Designing a nanobody against Synechocystis sll0451

The nanobody covered a patch of UPF0039 protein sll0451, from Synechocystis sp., where helices met strands and the loops near the C-terminus. This surface combined hydrophobic side chains with charged groups and exposed backbone.

Target sequence: MEINWSWQRFNDISGEAMHEMLALRQEVFVVEQGCLYLDADGLDKQSWHLFGRTNDQQLVAYARLNFPNTRYPEPSFGRVLTSKAIRGMGAGRKIVAACIQKSLREYPNLDLQISAQAHLTEFYAEFGFTKVGDPYDDHGIEHISMIFRVPPNG

Starting nanobody: EVQLVESGGGLVQPGGSLTLSCAASGSSFEIVYMAWYRQAPGKKRELVAGITSSGRTLYADSVKGRFTISRDNAKNSVYLQMNSLRAEDTAVYYCAVLLDDRSFEFHWGQGTLVTVSS

Predicted structure:
């Protein structure tokens, strides 16, 4: 299955695309994963939005890259998801690579931070993310901060 | 598409040094990130060092202070200077790059073997 990827700023998202985005986020995080908190958390306006669509324009993959000084001083991505239709096809790895690429392009001198579910630590470590701090609970799911960073001098 | 050619592997004694090189060709897209990974027998592939197009570097804790990554943007090449080598550094070393394109894939070389043994 071929996926066509695009980045959009919040204000460039059409009403139809916004509805599709929020429906998919709610389907995956609220319905499937049982995340019982507001999905529209106030950060969408200060973010880049990654849309993955099939050739017939079905939205099947998504991620959100927050601007610097939005959730963290660093840019940060989250809301990483794939629809059931494409799971196991490597789309999750493409999403992470796309977020790294976008962050390096837009913010070449800033690290990239995430709040990862603790069971995905090895997955993100493959891309160069390292743990920061101790695990913590986030709405009943154990998380750990991870950062894709470079020491100030090499 | 993009082709990655690693070189510089070989047999070296503990405490010795090697320099690995990787040249990327066949793509018109800029390389936003270059990295070295390694895989020892029976182990998962792990990040060793990475370098961004702006020159920011990162290192695995196990190699900090011993290994230095660098890149030559004009040659689309990345280098890994490995000093104070230990038996635990024995592995196949792979070059990886992330292009400024829409493939959203890391591209991998074929690997070069480094053996640290007395």
């Amino acid at each position: 299955m071929e996926i066509n990827w695009s980045w959009q700023r919040f204000n460039d998202i059409s009403g139809e695309a916004m509805h599709e985005m929020l429906a998919l986020r709610q389907e995956v995080f609220v319905v499937e994963q049982g995340c019982l908190y507001l999905d529209a958390d106030g950060l969408d306006k200060q973010s880049w939005h990654l849309f993955g669509r099939t050739n017939d324009q079905q939205l099947v993959a998504y991620a959100r890259l927050n601007f610097p000084n939005t959730r963290y001083p660093e840019p940060s991505f989250g809301r990483v998801l794939t629809s059931k239709a494409i799971r196991g096809m490597g789309a999750g790895r493409k999403i992470v690579a796309a977020c790294i690429q976008k962050s390096l392009r837009e913010y070449p001198n800033l690290d990239l931070q995430i709040s990862a579910q603790a069971h995905l630590t090895e997955f993100y470590a493959e891309f160069g993310f390292t743990k920061v701090g101790d695990p913590y609970d986030d709405h009943g799911i154990e998380h750990i901060s991870m950062i894709f960073r470079v020491p100030p001098n090499g | 598409e993009v082709q990655l050619v690693e070189s510089g592997g070989g047999l070296v004694q503990p405490g010795g040094s090697l320099t690995l090189s990787c040249a990327a060709s066949g793509s018109s897209f800029e390389i936003v990130y270059m990295a070295w990974y390694r895989q020892a027998p029976g182990k998962k592939r792990e990040l060793v060092a990475g370098i961004t197009s702006s020159g920011r570097t990162l290192y695995a804790d196990s190699v900090k202070g011993r290994f230095t990554i660098s890149r030559d943007n004009a040659k689309n090449s990345v280098y890994l200077q490995m000093n104070s080598l230990r038996a635990e550094d024995t592995a196949v070393y792979y070059c990886a790059v992330l292009l400024d394109d829409r493939s959203f894939e890391f591209h991998w070389g074929q690997g070069t073997l480094v053996t640290v043994s007395s």

Numbering runs sequentially along each chain, without an antibody scheme. All structures and outcomes were computed rather than measured, so every effect on binding is a prediction.

Initially, CDR3 lay along the target helix running through Lys94 and Arg105, while CDR1 and CDR2 met target Phe148 and nearby loops. The framework reached target Glu122 and Glu126. Each mutant was built on the current lead, beginning with this design, and replaced it only by outperforming it.

The first mutant, Ser54Val + Leu58Arg + Phe104Pro, was predicted to bind far more weakly. Binder Leu58 had rested on target Phe148, and binder Phe104 on target Trp5, Lys94, Ala98 and Gln101. Both hydrophobic contacts were altered, but no reliable pose emerged to explain the loss.

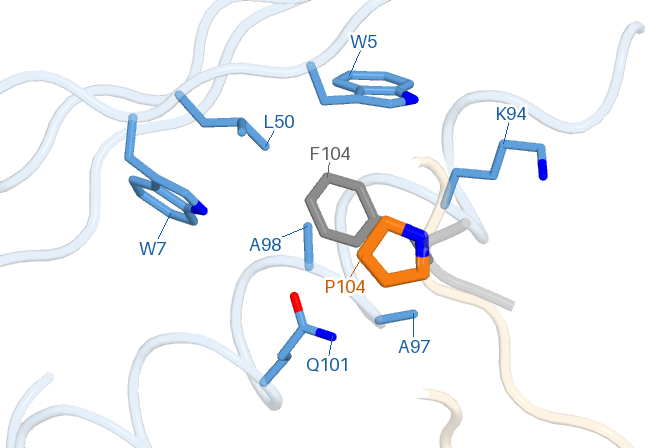
Phe104Pro near target Trp5 and Ala98, with the old side chain gray, the new one orange and target residues blue. Only one of the repeated predictions is pictured each time, with dashes for its possible hydrogen bonds; the description keeps to bonds found in a majority of the models.

Thr52Tyr + Arg56Asn + Leu58Ser underperformed badly in silico. Binder Thr52 had touched target Leu104, and binder Arg56 had hydrogen-bonded to the backbone of target Asn109 and Val150. The mutant could not be placed confidently, perhaps because a bulky ring at 52 crowded the interface.

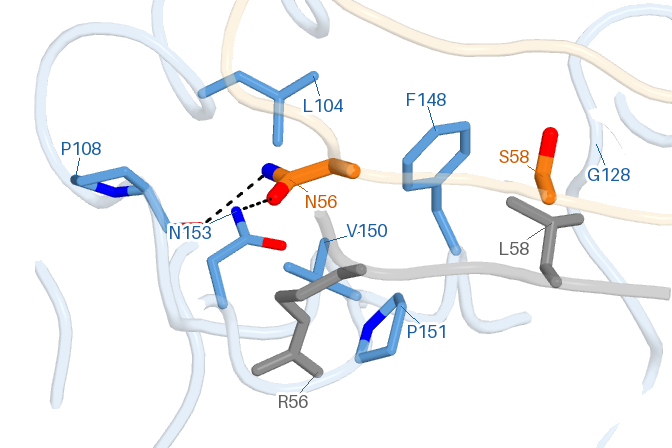
Arg56Asn and Leu58Ser with target Phe148 and Val150.

Ser53Asn + Leu58Gln + Phe104Pro left predicted binding about unchanged. Binder Gln58 exchanged hydrophobic packing for a hydrogen bond to the backbone of target Arg149, binder Pro104 covered a smaller patch at target Ala97 and Ala98, and position 53 stayed unengaged. Gains and losses apparently balanced.

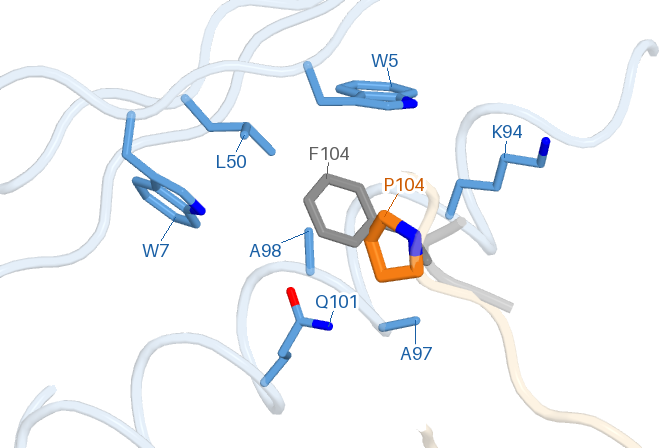
Phe104Pro with target Ala97 and Ala98.

With Leu58Ile + Leu98Val + Asp101Gln, the modelled interface deteriorated sharply. Binder Leu98 had nestled against target Ile100 and Gln101, which a shorter valine might not reach. Without a dependable pose, the other edits remained equally suspect.

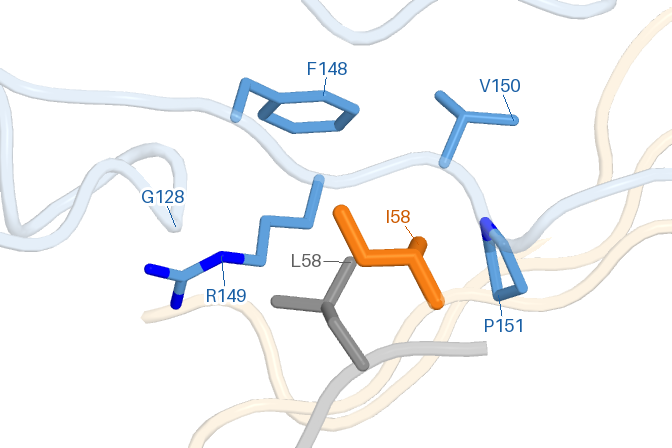
Leu58Ile with target Phe148 and Arg149.

Ser54Gly + Leu58Gln + Leu99Gly was predicted to diminish binding. The backbone of binder Leu99 had hydrogen-bonded to target Gln101. Glycine retains those atoms but adds flexibility, so looser loops may explain why no clear pose formed.

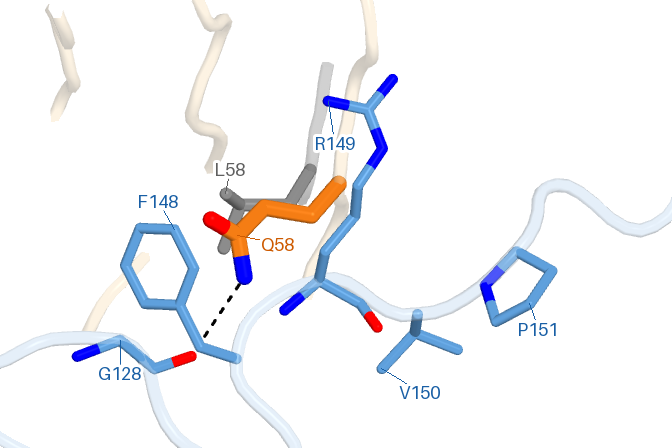
Leu58Gln with target Gly128 and Phe148.

Ser54Val + Leu58Gln + Phe104Pro roughly tied the current lead in silico. Binder Val54 only grazed the target, binder Gln58 stayed against target Phe148, and binder Pro104 met target Trp5 and Ala98. Binder Thr57 gained a hydrogen bond to target Asn153, possibly offsetting those lost by binder Tyr37 and Arg102. This mutant differed from the first only at 58, so glutamine suited this background far better than arginine.

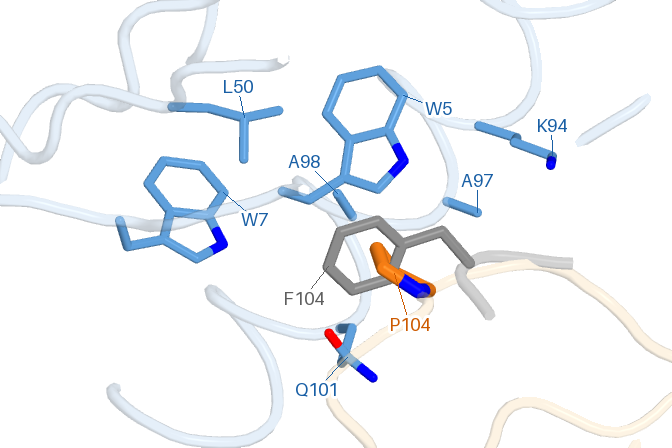
Phe104Pro with target Trp5 and Ala98.

For Val32Tyr + Phe104Tyr + Glu105Trp, predicted binding was far weaker. Every edit added bulk, and tryptophan removed the charge with which binder Glu105 had paired with target Lys94. The new pose was too uncertain to interpret.

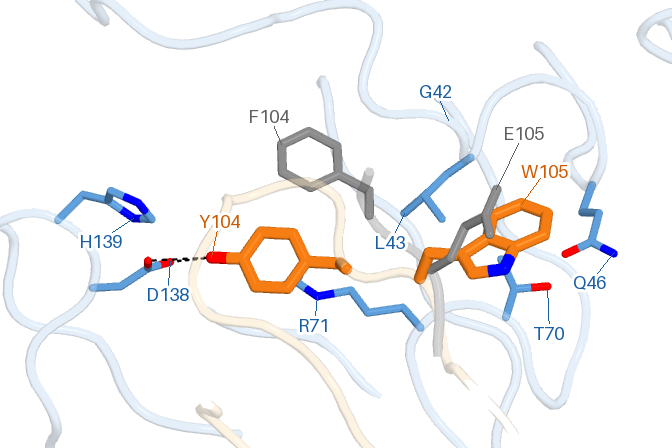
Phe104Tyr and Glu105Trp near target Leu43 and Arg71, with the old binder laid onto the new pose.

Leu58Gln + Leu99Gly + Arg102Asp underperformed severely in silico, yielding no trustworthy pose. Binder Arg102 had hydrogen-bonded to the backbone of target Trp5. A short, acidic replacement and a more flexible CDR3 could both have contributed.

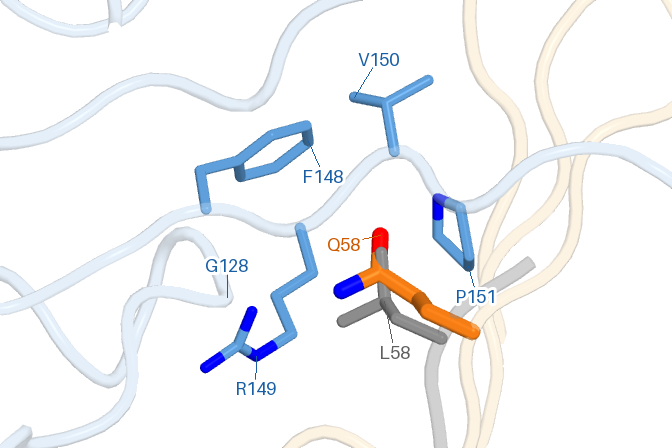
Leu58Gln with target Phe148 and Arg149.

Val32Leu + Gly55Leu + Phe104Pro was predicted to boost binding and became the current lead. Binder Leu32, in CDR1, packed against target Gln101 and Leu104, which valine had only brushed, while binder Leu55 grazed target Asn153. Binder Pro104 kept contact with target Trp5 and Ala98. Since earlier proline mutants had brought no gain, the longer reach at 32 was a plausible, unproven contributor.

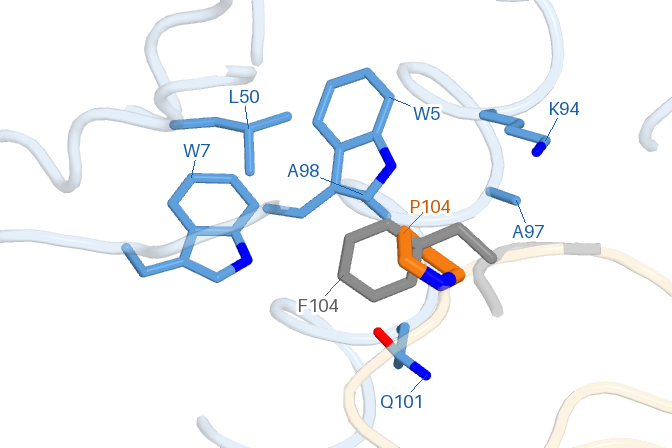
Phe104Pro with target Trp5, Ala98 and Gln101.

With Thr52Asp + Asp101Gln + Pro104Val, the modelled interface deteriorated greatly. The edits introduced a charge where threonine had bordered hydrophobic target Leu104, and replaced an aspartate hydrogen-bonded to target Gln101. Losing proline may also have relaxed CDR3, though the pose was unresolved.

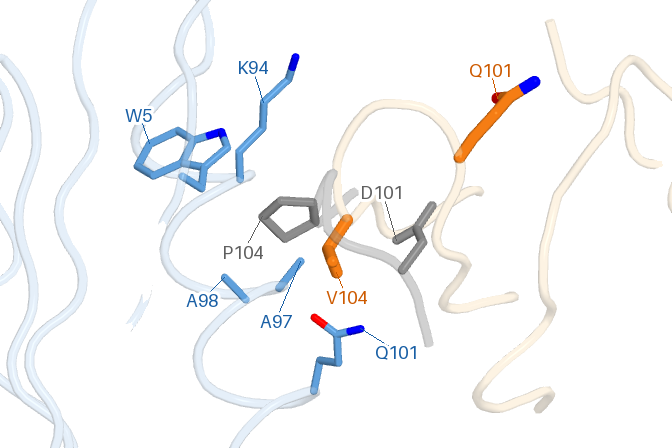
Pro104Val and Asp101Gln with target Trp5 and Gln101.

Arg56Gly + Leu58Ser + Asp100Arg made little difference to predicted binding. The shortened CDR2 residues lost their hold on target Asn109 and Phe148, and binder Arg100 put a like charge beside target Arg105, formerly a salt-bridge partner. New packing by binder Leu32, Lys44 and Leu47 may have compensated, but the contacts explained this tolerance poorly.

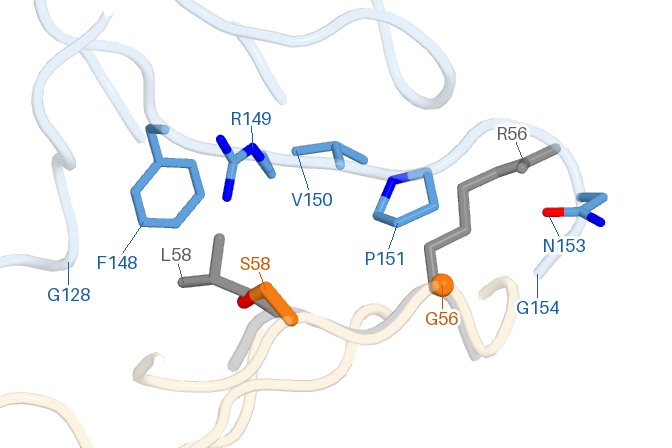
Arg56Gly and Leu58Ser with target Arg149 and Pro151.

Leu32Val + Leu58Gln + Pro104Phe probably underperformed in silico. Binder Phe104 regained its broad footprint and binder Gln58 bonded to the backbone of target Arg149, but binder Val32 barely reached target Gln101 and Leu104. This was consistent with a benefit from leucine at 32.

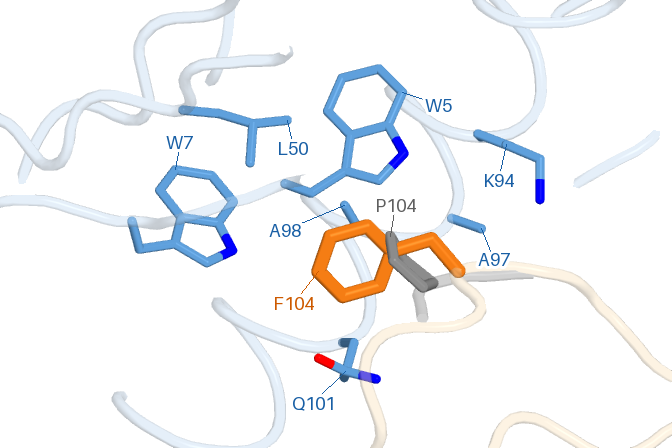
Pro104Phe with target Trp5, Lys94 and Gln101.

Leu55Thr + Pro104Arg + Glu105Trp was predicted to bind much more weakly and gave no credible pose. Tryptophan could not keep the salt bridge from binder Glu105 to target Lys94, and arginine brought positive charge to a position that had rested on target Trp5 and Ala98. Either could plausibly have unsettled CDR3 beside that lysine.

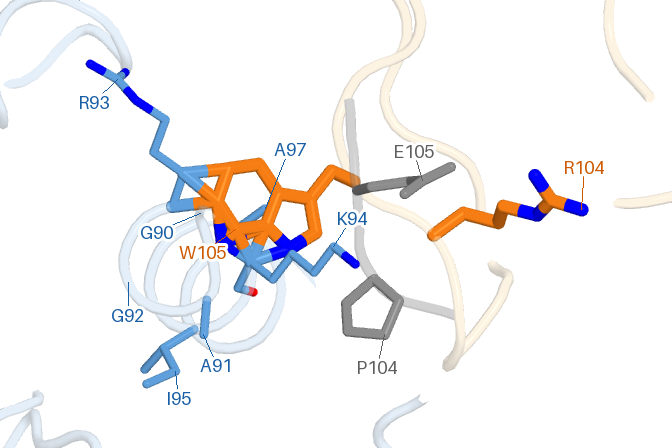
Glu105Trp and Pro104Arg with target Arg93, Lys94 and Ala97.

Leu55Thr + Arg56Met + Thr57Ser held predicted binding about level. Binder Met56 gave up the hydrogen bond to target Asn109 and leaned on target Pro151, while binder Thr55 gained one to target Asn153, perhaps an even trade. Binder Ser57 remained peripheral, and binder Lys44 lost its salt bridge to target Glu122.

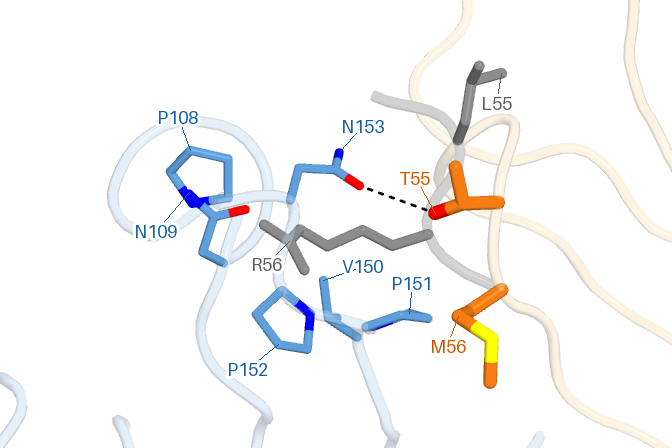
Arg56Met and Leu55Thr with target Asn109, Pro151 and Asn153.

Ser53Tyr + Ser54Val + Leu58Arg outperformed the current lead in silico and took its place. Where serine had been idle, binder Tyr53 hydrogen-bonded to the backbone of target Leu104 and lay against that residue and target Pro108. Binder Val54 also settled on that proline. Binder Arg58 left target Phe148 for target Pro151 and a hydrogen bond to the backbone of target Gly128. All the edits of the first mutant were now present, so their effect evidently depended on the surrounding sequence.

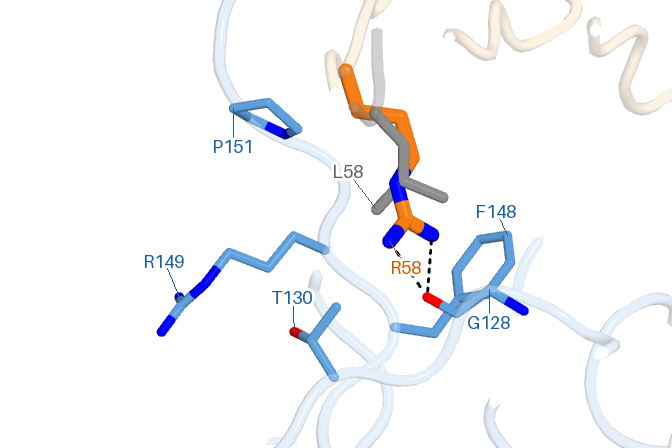
Leu58Arg with target Gly128, Phe148 and Pro151.

Glu30Ile + Arg102Gly + Ser103Asp was predicted to diminish binding greatly. Binder Asp103 formed a salt bridge with target Lys94, while binder Ile30 and Gly102 only skimmed the surface. Farther away, binder Tyr53 lost its hydrogen bond and binder Arg56 rearranged its contacts. Glycine may have loosened CDR3, but the local contacts did not account for so large a drop.

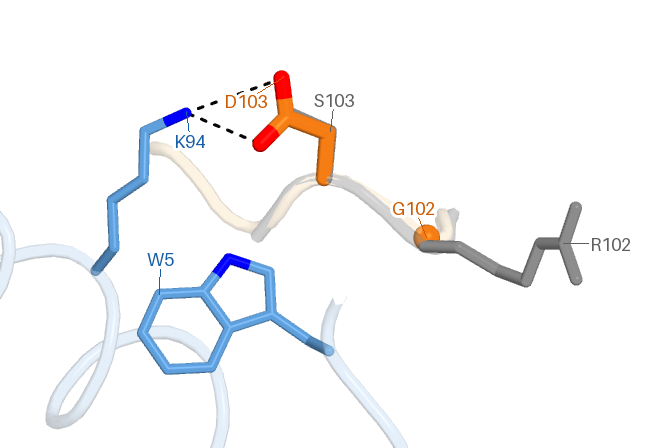
Ser103Asp and Arg102Gly with target Trp5 and Lys94.

After Arg56Tyr + Ser103Gln + Glu105Phe, the modelled interface deteriorated severely, leaving no firm pose. Binder Arg56 had stretched across target Asn109 and Val150 through Asn153, a path that a rigid ring might not follow. An aromatic residue at binder position 105 also removed, once again, the acidic partner of target Lys94.

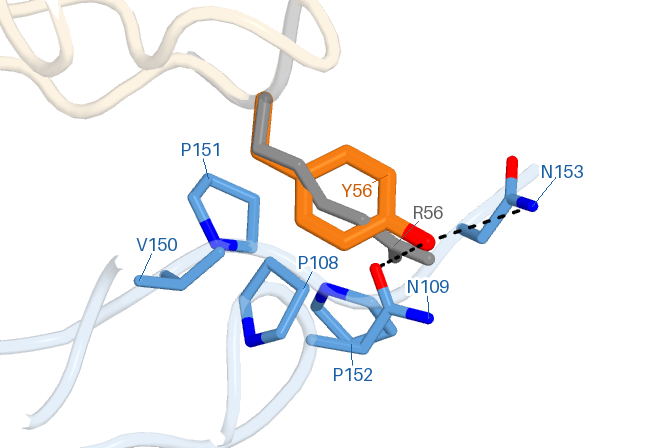
Arg56Tyr with target Asn109, Val150 and Pro151.

Arg56Ala + Asp101Tyr + Arg102Ala probably underperformed in silico. Binder Ala56 kept only a backbone hydrogen bond to target Asn153, and binder Tyr101 lost the one to target Gln101, which binder Ala102 merely grazed. Because glycine and methionine had been tolerated at 56, the CDR3 edits may have mattered more.

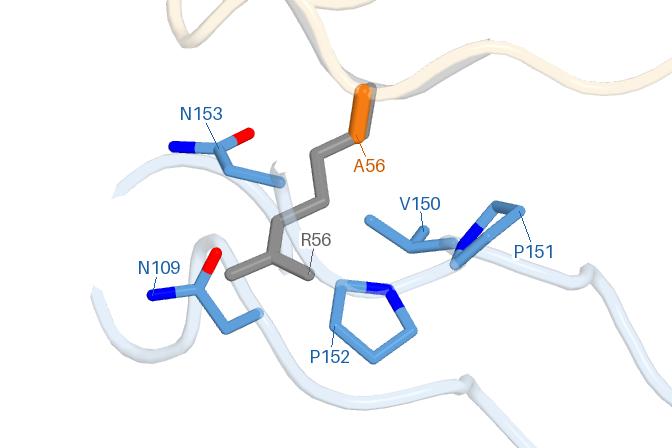
Arg56Ala with target Asn109 and Asn153.

Ser28Thr + Phe29Ala + Ser103Asp was predicted to bind more tightly and became the current lead. Binder Asp103 turned a glancing contact with target Lys94 into a salt bridge. Neither CDR1 edit made a lasting contact, but neighbouring binder Glu30 now paired with target Arg105, perhaps because the loop shifted. Asp103 had also appeared in a much poorer mutant that lacked Glu30 and Arg102, so its bridge alone did not ensure a gain.

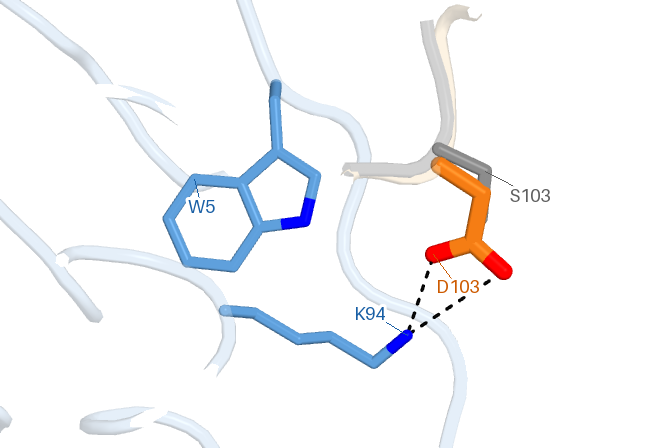
Ser103Asp with target Trp5 and Lys94.

This mutant was the best overall and was predicted to bind far more tightly than the start. It carried Ser28Thr + Phe29Ala + Val32Leu + Ser53Tyr + Ser54Val + Gly55Leu + Leu58Arg + Ser103Asp + Phe104Pro.

Final nanobody: EVQLVESGGGLVQPGGSLTLSCAASGSTAEILYMAWYRQAPGKKRELVAGITYVLRTRYADSVKGRFTISRDNAKNSVYLQMNSLRAEDTAVYYCAVLLDDRDPEFHWGQGTLVTVSS

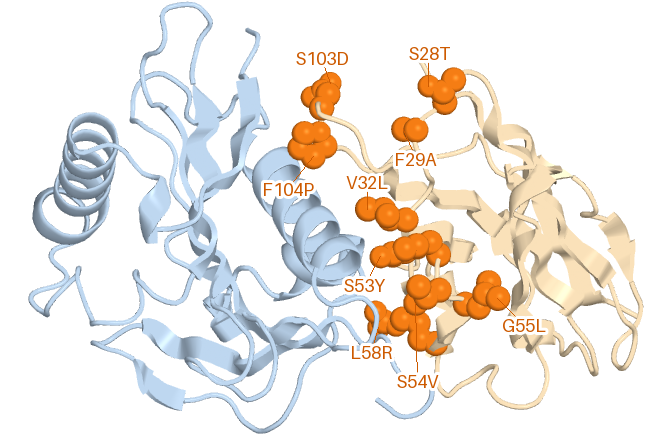
The final complex, with the target pale blue, the binder pale orange and side chains that differ from the start as orange spheres.

Along the target helix, the predictions favored hydrophobic packing flanked by acidic side chains. Binder Leu32, Leu98, Pro104 and Phe106 together covered target Ala97, Ala98, Ile100 and Gln101 and nearby Trp5. Binder Asp103 and Glu105 paired with target Lys94, and binder Glu30 and Asp100 with target Arg105. In CDR2, the favored combination was a hydrogen-bonding aromatic at 53 and a small hydrophobe at 54 against target Pro108, with arginine at 58 reaching the target backbone. Binder Tyr33, Tyr37 and Lys44 kept their contacts with target Phe148, Glu126 and Glu122, respectively.

The predictions disfavored mutants with an aromatic residue at binder position 105, glycine at 99, tyrosine or aspartate at 52, or replacements for binder Asp101 or Arg102. Positions 56 and 58 were more adaptable, depending on their surroundings. Since the edits came in groups, these preferences applied most securely to the combinations tested.